# Nanobody design against a DUF4168 domain-containing protein

The target is a DUF4168 domain-containing protein from Ignavibacteriota, or possibly one domain of it. Its binding site is mostly helical and rich in methionine and other nonpolar residues, with a short loop and several polar side chains among them. The binder is a 119-residue nanobody (VHH). All structures and outcomes here are predictions from a structural model and have not been verified by measurement.

Target sequence: MKIRTVAMLLSISMFAAAFTVTGYGSSADDAMAVMKEYVETLESIKTVDDANAMKGKLQELGKKLSEMNGTEAEAQKLAEDPEFSELTQKMMNEVGRLMKDSEIGPIVTEAMQSISN

Starting nanobody: EVQLVESGGGLVQPGGSLRLSCAASGFTKYTIFMSWVRQAPGKGLEWVSYIYVSGSNTNYADSVKGRFTISRDNSKNTLYLQMNSLRAEDTASYYCARSDSFNPFASVWGQGTLVTVSS

This is the structural model for those sequences.
Amino acid sequence: MKIRTVAMLLSISMFAAAFTVTGYGSSADDAMAVMKEYVETLESIKTVDDANAMKGKLQELGKKLSEMNGTEAEAQKLAEDPEFSELTQKMMNEVGRLMKDSEIGPIVTEAMQSISN
Amino acid sequence: EVQLVESGGGLVQPGGSLRLSCAASGFTKYTIFMSWVRQAPGKGLEWVSYIYVSGSNTNYADSVKGRFTISRDNSKNTLYLQMNSLRAEDTASYYCARSDSFNPFASVWGQGTLVTVSS
Repeated sequence: MKIRTVAMLLSISMFAAAFTVTGYGSSADDAMAVMKEYVETLESIKTVDDANAMKGKLQELGKKLSEMNGTEAEAQKLAEDPEFSELTQKMMNEVGRLMKDSEIGPIVTEAMQSISN
Repeated sequence: EVQLVESGGGLVQPGGSLRLSCAASGFTKYTIFMSWVRQAPGKGLEWVSYIYVSGSNTNYADSVKGRFTISRDNSKNTLYLQMNSLRAEDTASYYCARSDSFNPFASVWGQGTLVTVSS
């Protein structure tokens, strides 16, 4: 018996996210949709109160994006897609805007990095 | 296992140049994004630049556009930031980040390399 097999048997409820491991070749479409919502959420942040209100949503959307691991071919095709490229560019521009604000920046930064540890 | 190691920082005079490197190792999946982020002393993080792994799409913060250039080698295991016309406000710890997911910020990033621009 292998450790990976035991892990898969432990909890299905914890594994609501397990479907992200092997989805279809549709991971690119899901990533596009989540990215659009992520960008819209960033665009909605104008004040410290907005940032605090949206922090949890940014964390959730970022987690969804982080868990979307399509095939290597899907990832490359998405990275070359002009619409995805445009959304990523908007995302980075909005992050740049928000990070320049001394009060908003730290909140957004924390929301975006909470998954890394 | 998975590691990012930044290097190339140091003390430089205004108007000078530095080239930062980020050596990546331990990754088993296709990299989607690599980026540079910096933190000035006592300040929050500031996004500097990103590059798609395809090497065809880059972007820069307005504060560095025209002065900094992000690039990767063909092996996809080293990221570079060429910094020209350095200014005092570029003084910061510079971090690289890498993601094999569709979230460019939710991945591994290094311990940083300090760049000090001072006369």

Residues are numbered sequentially along each chain, not by an antibody scheme. Each design mutates the incumbent, the best nanobody so far.

1. N103→S/F105→A shortens two CDR3 side chains. N103 hydrogen-bonds to the backbone of target G62 and touches L65 and S66, while F105 rests on target M92, V95 and M112. The pair is predicted to neither help nor hurt binding, so the incumbent stays. In a shifted pose, S103 keeps target S66 and A105 only grazes target M112. A new hydrogen bond from the backbone of binder S107 to target S116 may offset the lost packing.

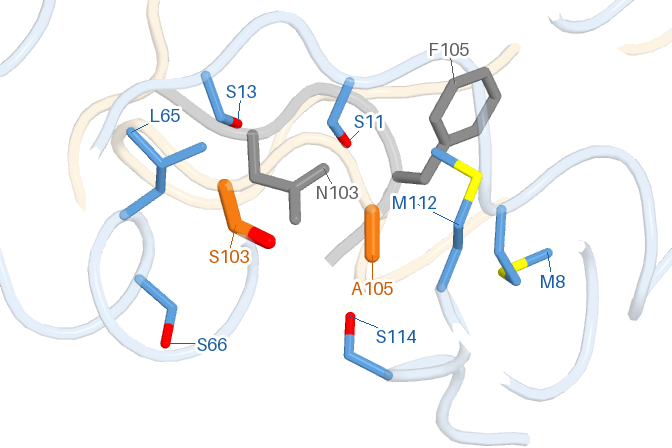
N103→S/F105→A near target L65, S66 and M112, with old side chains gray, new ones orange and target residues blue. Here and below, any dashes link polar atoms that lie close in one sampled model; a bond that most other predictions lack is treated as absent in the text.

2. Y50→P/S107→W replaces a CDR2 tyrosine lying against target T88 and M92 and a CDR3 serine with no stable contact. The variant's affinity is estimated to be lower than the incumbent's, and it is dropped. The complex cannot be modelled reliably. Proline removes the ring and may distort the binder's strand, though the bulky tryptophan could also contribute.

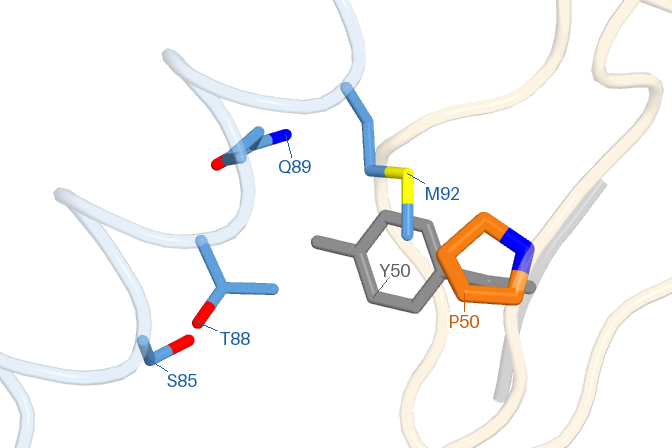
Y50→P laid onto the incumbent's pose, beside target S85, T88, Q89 and M92.

3. Y50→F/F102→V takes the hydroxyl off the ring contacting target T88 and M92 and shrinks a CDR3 residue. F102 sits among target A31, L65, M68, A75 and L78, with a main-chain hydrogen bond to L65. Placed in the incumbent, the pair shifts predicted binding very unfavorably and is discarded. No dependable pose emerges, but valine is probably too short to fill that nonpolar pocket.

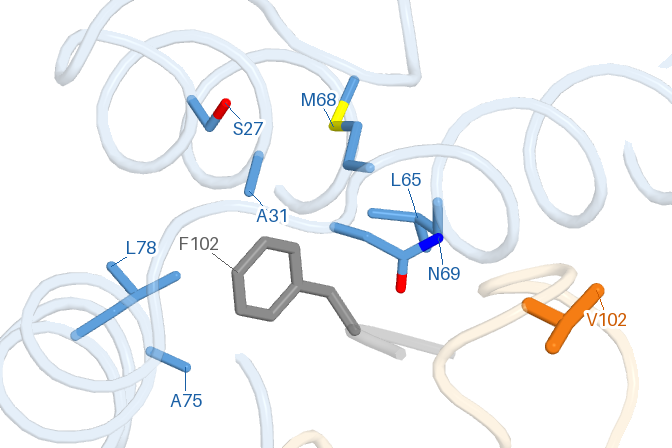
F102→V overlaid on the incumbent's pose, among target A31, L65, M68, A75 and L78.

4. F33→E/F105→W changes the CDR1 ring touching target F84 and T88 and the CDR3 ring touching target M92, V95 and M112. The variant is predicted to bind far less strongly than the incumbent and is not kept. Its placement is uncertain. A charge against target F84 could be costly, and tryptophan may crowd its neighbors; the two effects cannot be separated.

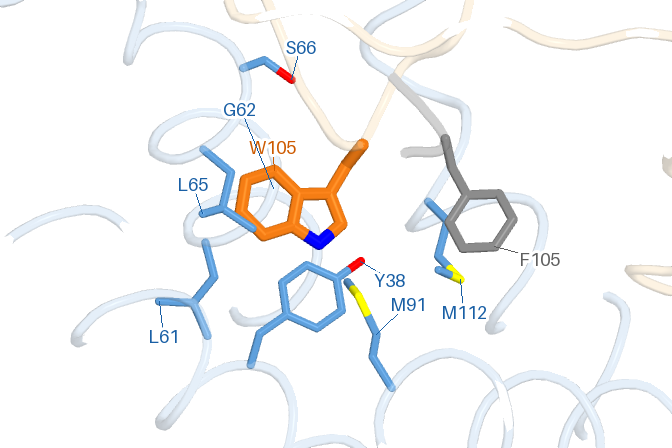
F105→W laid onto the incumbent's pose, near target Y38, L65, M91 and M112.

5. Y50→P/F102→H alters the tyrosine on target T88 and M92 and the phenylalanine in the pocket around target M68 and L78. In the model this hurts binding badly, and the incumbent stands. There is no trustworthy pose to inspect. The loss exceeds that of design 2, which has the same proline, suggesting that the smaller, more polar histidine ring suits the pocket poorly.

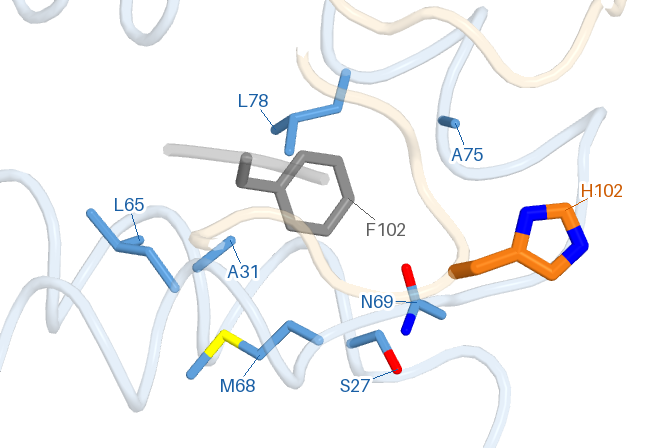
F102→H overlaid on the incumbent's pose, with target A31, L65, M68, A75 and L78.

6. Y52→Q/F102→R replaces the pocket phenylalanine along with a CDR2 tyrosine that contacts target F84 and S85 and hydrogen-bonds to T88. Estimated affinity falls far below the incumbent's, so neither mutation is retained. The model finds no convincing placement. Burying arginine's charge among nonpolar side chains is likely unfavorable, and glutamine lacks tyrosine's broad packing face.

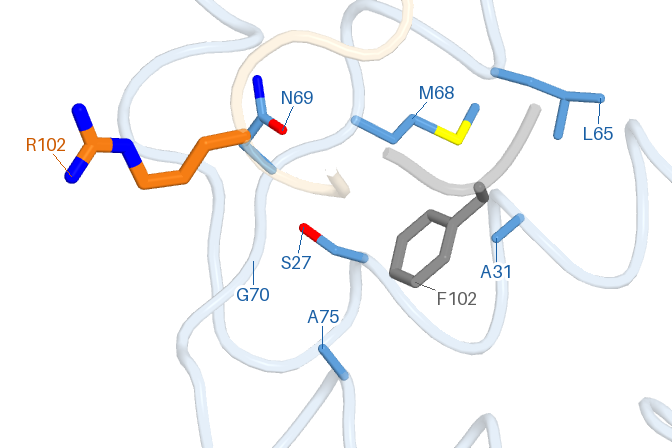
F102→R laid onto the incumbent's pose, near target A31, L65, M68 and A75.

7. K29→Q/Y30→N changes CDR1, where K29 touches target N69 and Y30 lies on target E72 and A75. The pair leaves predicted binding about where it was and is not adopted. The pose shifts, neither new residue holds a steady contact, and binder N57 picks up target A79. The original side chains therefore seem to contribute little at this stage.

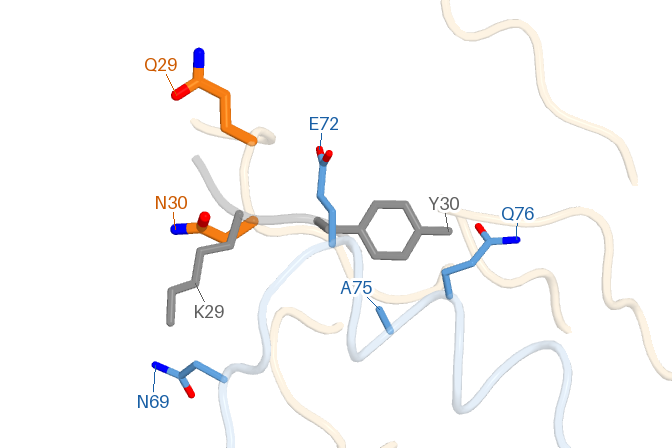
K29→Q/Y30→N beside target N69, E72, A75 and Q76.

8. F102→K/A106→G mutates the ring in the target's M68 pocket and an alanine that just brushes target I115. The variant is expected to bind much more weakly than the incumbent and is set aside. Its contacts cannot be assigned with confidence. Lysine would bring a charge into the nonpolar pocket, and glycine may loosen CDR3.

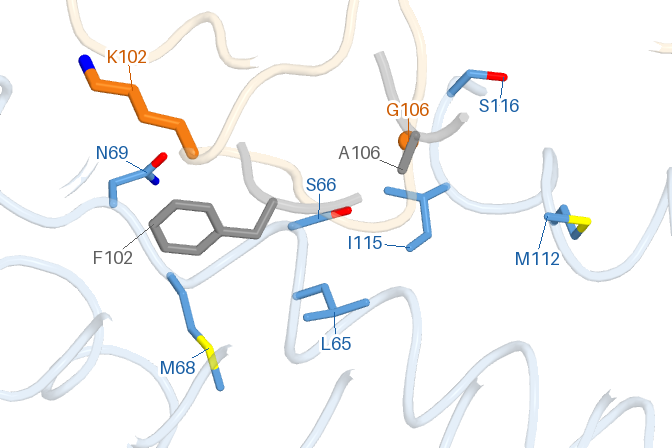
F102→K/A106→G overlaid on the incumbent's pose, with target L65, M68, M112 and I115.

9. V53→L/N57→S changes CDR2, where V53 has no lasting contact and N57 hydrogen-bonds to target S85. The pair is predicted to help binding greatly, and this design becomes the incumbent. In a shifted pose, L53 reaches target A75 and Q76, S57 hydrogen-bonds to target T88, and binder Y52 gains a hydrogen bond to the backbone of target A75. Better seating of CDR2 plausibly explains the gain, though neither mutation can be credited alone.

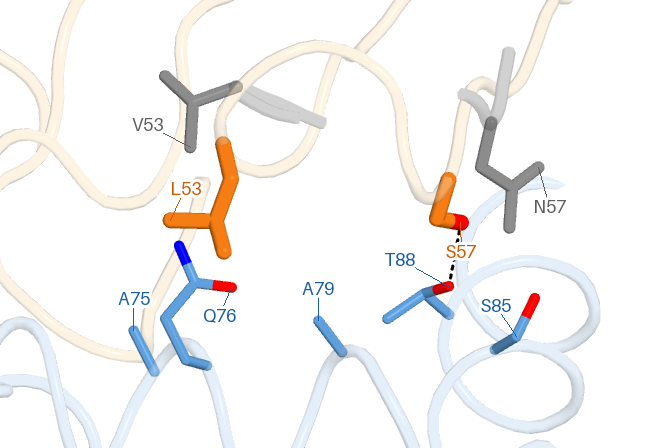
V53→L/N57→S with target A75, Q76, A79, S85 and T88.

10. Y52→S/F102→Y removes one ring and adds a hydroxyl to another. Y52 now bonds to the backbone of target A75 and covers A75, A79 and F84, while F102 contacts target A31, M68, G70, A75 and L78. Affinity is estimated to be far lower than the incumbent's, and the design is dropped. Y102 still fills the pocket, but S52 scarcely reaches target A79 and binder L53 loses target A75, making serine the likelier cause.

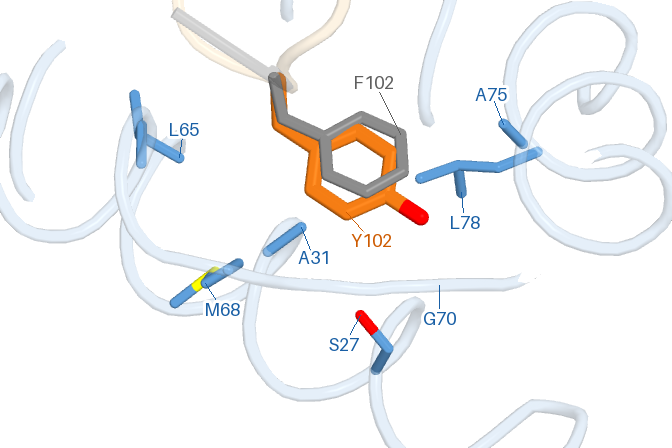
F102→Y among target A31, L65, M68, G70, A75 and L78.

11. K29→G/Y52→S removes a lysine that grazes target N69 and, again, the ring on target A75, A79 and F84. Computed binding shifts unfavorably, so the incumbent remains. The nanobody moves, and its S52, S54 and S56 hydrogen-bond to target E80, while binder L53 loses target A75. These presumably exposed polar bonds appear not to replace the tyrosine's packing and backbone bond.

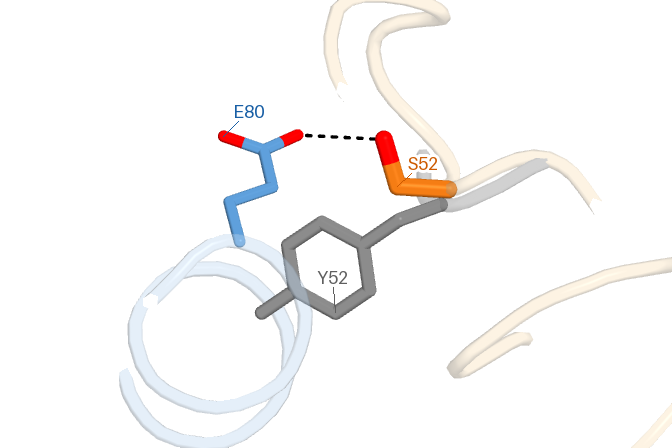
Y52→S beside target E80, with the old binder laid onto the new pose.

12. Y50→K/P104→S replaces residues resting on target M92 and M91, respectively. The variant is modelled as binding far less strongly than the incumbent and is discarded. No reliable pose results. Both mutations put polar groups opposite methionines, which probably suits them poorly, and losing proline may also make CDR3 more flexible.

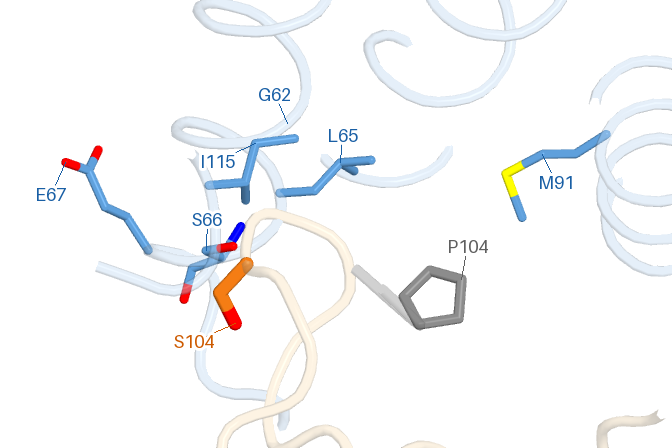
P104→S laid onto the incumbent's pose, near target G62, L65, S66 and M91.

13. Y50→W/D100→N enlarges the ring on target M92 and neutralizes a CDR3 aspartate that lightly touches target M68 and N69. The pair helps predicted binding, and both mutations are carried forward. W50 spans target T88, M91 and M92, binder N59 gains a hydrogen bond to target T88, and N100 only skims target N69. The broader ring on the methionines is a plausible source of the gain, although removing the charge may matter too.

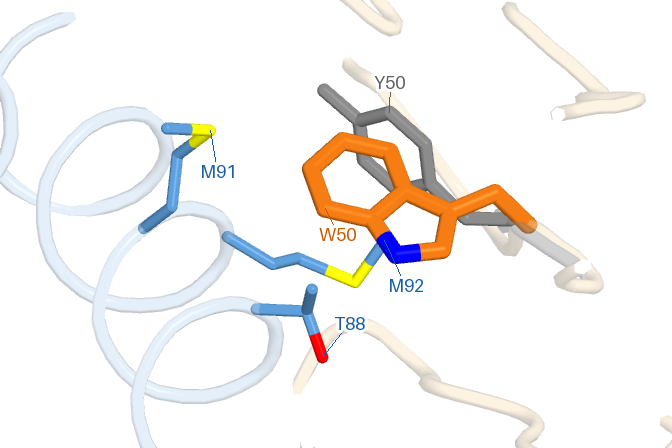
Y50→W against target T88, M91 and M92.

14. S56→G/F102→Y changes a serine that grazes target A79 and the pocket ring. F102 here touches target A31, M68, A75 and L78, with a main-chain bond to M68. Estimated affinity is higher than the incumbent's, and this design takes its place. Y102 keeps those contacts, reaches target F84 and adds a main-chain bond to target L65. Tyrosine seems to fit well, which supports blaming serine in design 10, but G56 may share the credit despite its unchanged contact.

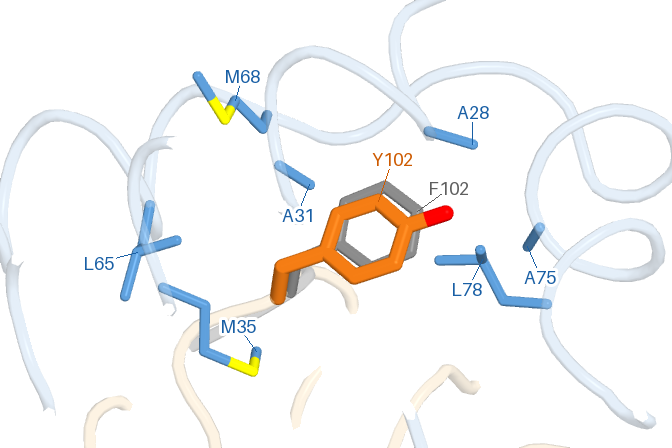
F102→Y with target A31, M35, L65, M68, A75 and L78.

15. S57→R/Y102→R mutates a serine now only brushing target A79 and S85, and the tyrosine lodged among target A31, M68, A75, L78 and F84. The pair shifts modelled binding sharply for the worse and is not kept. The binding geometry is unresolved. As in designs 6 and 8, a positive charge in the nonpolar pocket is the probable problem, though R57 could add to it.

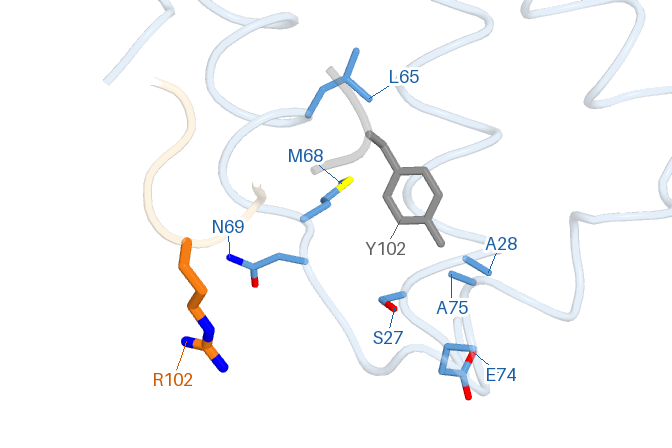
Y102→R overlaid on the incumbent's pose, near target L65, M68, E74 and A75.

16. N59→D/N103→F replaces two asparagines. N59 hydrogen-bonds to target T88 and Q89 and touches M92; N103 bonds to target S66 and the G62 backbone and touches L65. The variant is predicted to bind much less strongly, and the incumbent stays. D59 merely contacts target Q89, while F103 lies against target Y38, G62, L65, S66 and I115. The hydrogen bonds at both positions vanish and binder W50 loses target M91, which the added packing apparently cannot repay.

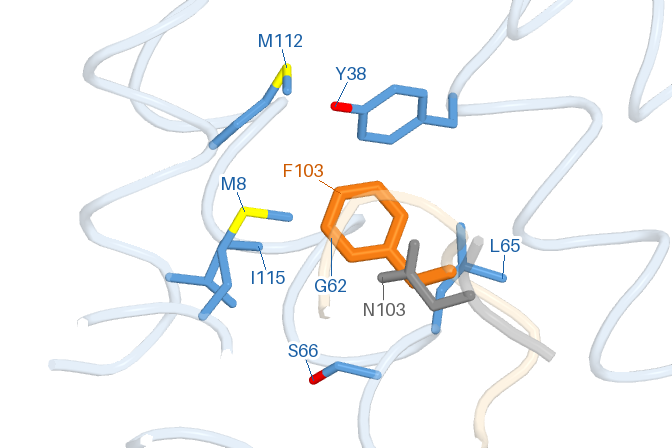
N103→F near target Y38, G62, L65, S66 and I115, with the old binder laid onto the new pose.

17. L53→F/Y102→W enlarges both the leucine on target A75 and Q76 and the tyrosine in the target's M68 pocket. This is computed to hurt binding, and neither mutation is kept. F53 touches only target A75. W102 retains the pocket contacts and adds target L65 and G70, but loses the main-chain bond to M68. Either larger ring may fit less comfortably, so wider contact need not mean a better design.

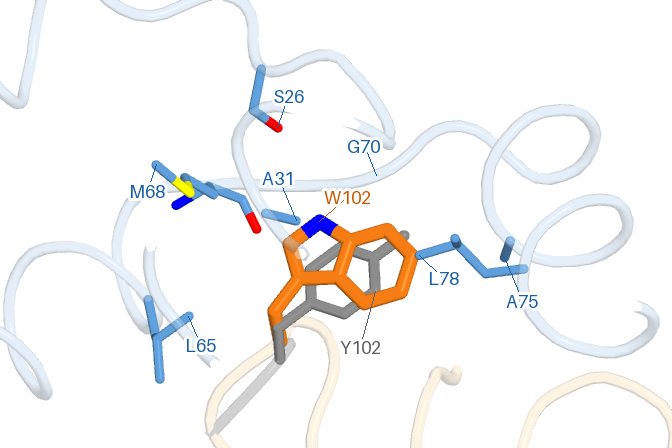
Y102→W among target A31, L65, M68, G70, A75 and L78.

18. Y52→T/G56→K changes a tyrosine that bonds to the backbone of target A75 and covers A75, L78, A79 and F84, plus a glycine just reaching target A79. The affinity estimate is far below the incumbent's, and the design is dropped. In an altered pose, T52 touches only target A79 and K56 meets target E80. Binder Y30 loses its bond to the backbone of target T71, and binder L53 loses target A75. Removing the ring again seems to unseat neighboring residues, though lysine may contribute.

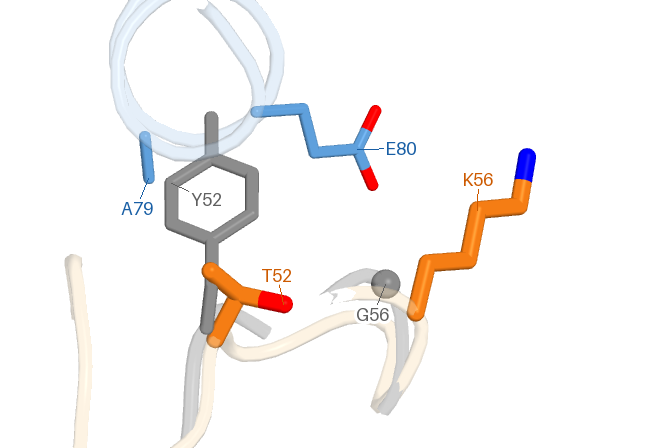
Y52→T/G56→K beside target A79 and E80, with the old binder laid onto the new pose.

19. L53→Y/F105→I replaces the leucine on target A75 and Q76 and the ring on target Y38, M91, V95 and M112. Placed in the incumbent, the pair shifts predicted binding very unfavorably and is not adopted. The pose moves: Y53 hydrogen-bonds to target E72, I105 keeps only target M91 and M112, and binder Y52 loses its hold on target A75. Since F105→A is tolerated in design 1, the bulky Y53 may be the main cause, but that earlier test has a different background and partner mutation.

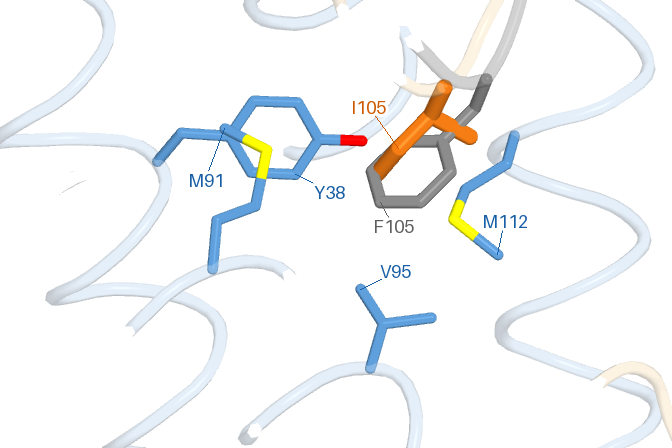
F105→I with target Y38, M91, V95 and M112.

The best nanobody overall is design 14, carrying Y50→W/V53→L/S56→G/N57→S/D100→N/F102→Y. It is predicted to bind far better than the starting design, and its interface is modelled with confidence.

Final nanobody: EVQLVESGGGLVQPGGSLRLSCAASGFTKYTIFMSWVRQAPGKGLEWVSWIYLSGGSTNYADSVKGRFTISRDNSKNTLYLQMNSLRAEDTASYYCARSNSYNPFASVWGQGTLVTVSS

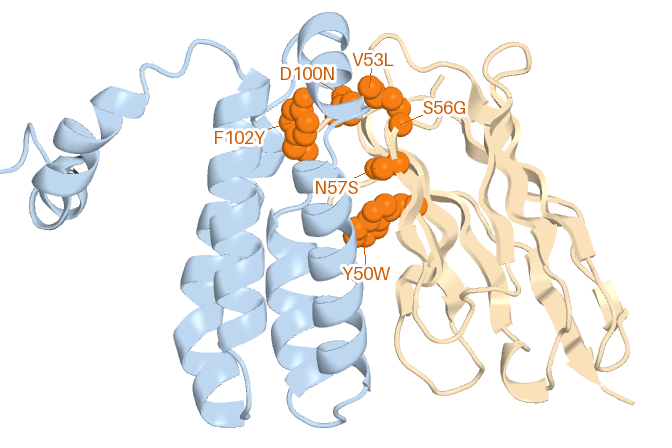
The final complex, with the target pale blue, the binder pale orange and side chains that differ from the start as orange spheres.

Against this target, the predictions favor an interface carried by aromatic residues in CDR2 and CDR3. Binder position 102 does best with tyrosine or phenylalanine in the pocket formed by target A31, M68, A75 and L78, with its backbone bonded to the target's. Position 52 favors tyrosine, which covers target A79 and F84 and bonds to the A75 backbone. The best design also places tryptophan at 50, across target T88, M91 and M92, and leucine at 53, on target A75 and Q76.

Around this core, the predictions favor keeping binder N59 and N103 for their hydrogen bonds, and P104 and F105 for nonpolar contact around target M91. Binder Y30 also bonds to the backbone of target G70 and T71. The case for positions 30, 103 and 105 is weaker, since the starting design tolerates substitutions there.

The predictions disfavor charged or smaller residues at binder position 102, loss of the ring at 52, proline or lysine at 50, and aromatic bulk at 53. Acidic residues at 33 or 59 and tryptophan at 102 or 105 also appear only in poorer designs. Because every mutation is tested with a partner, these preferences are inferences, firmest at positions 52 and 102, where several designs agree.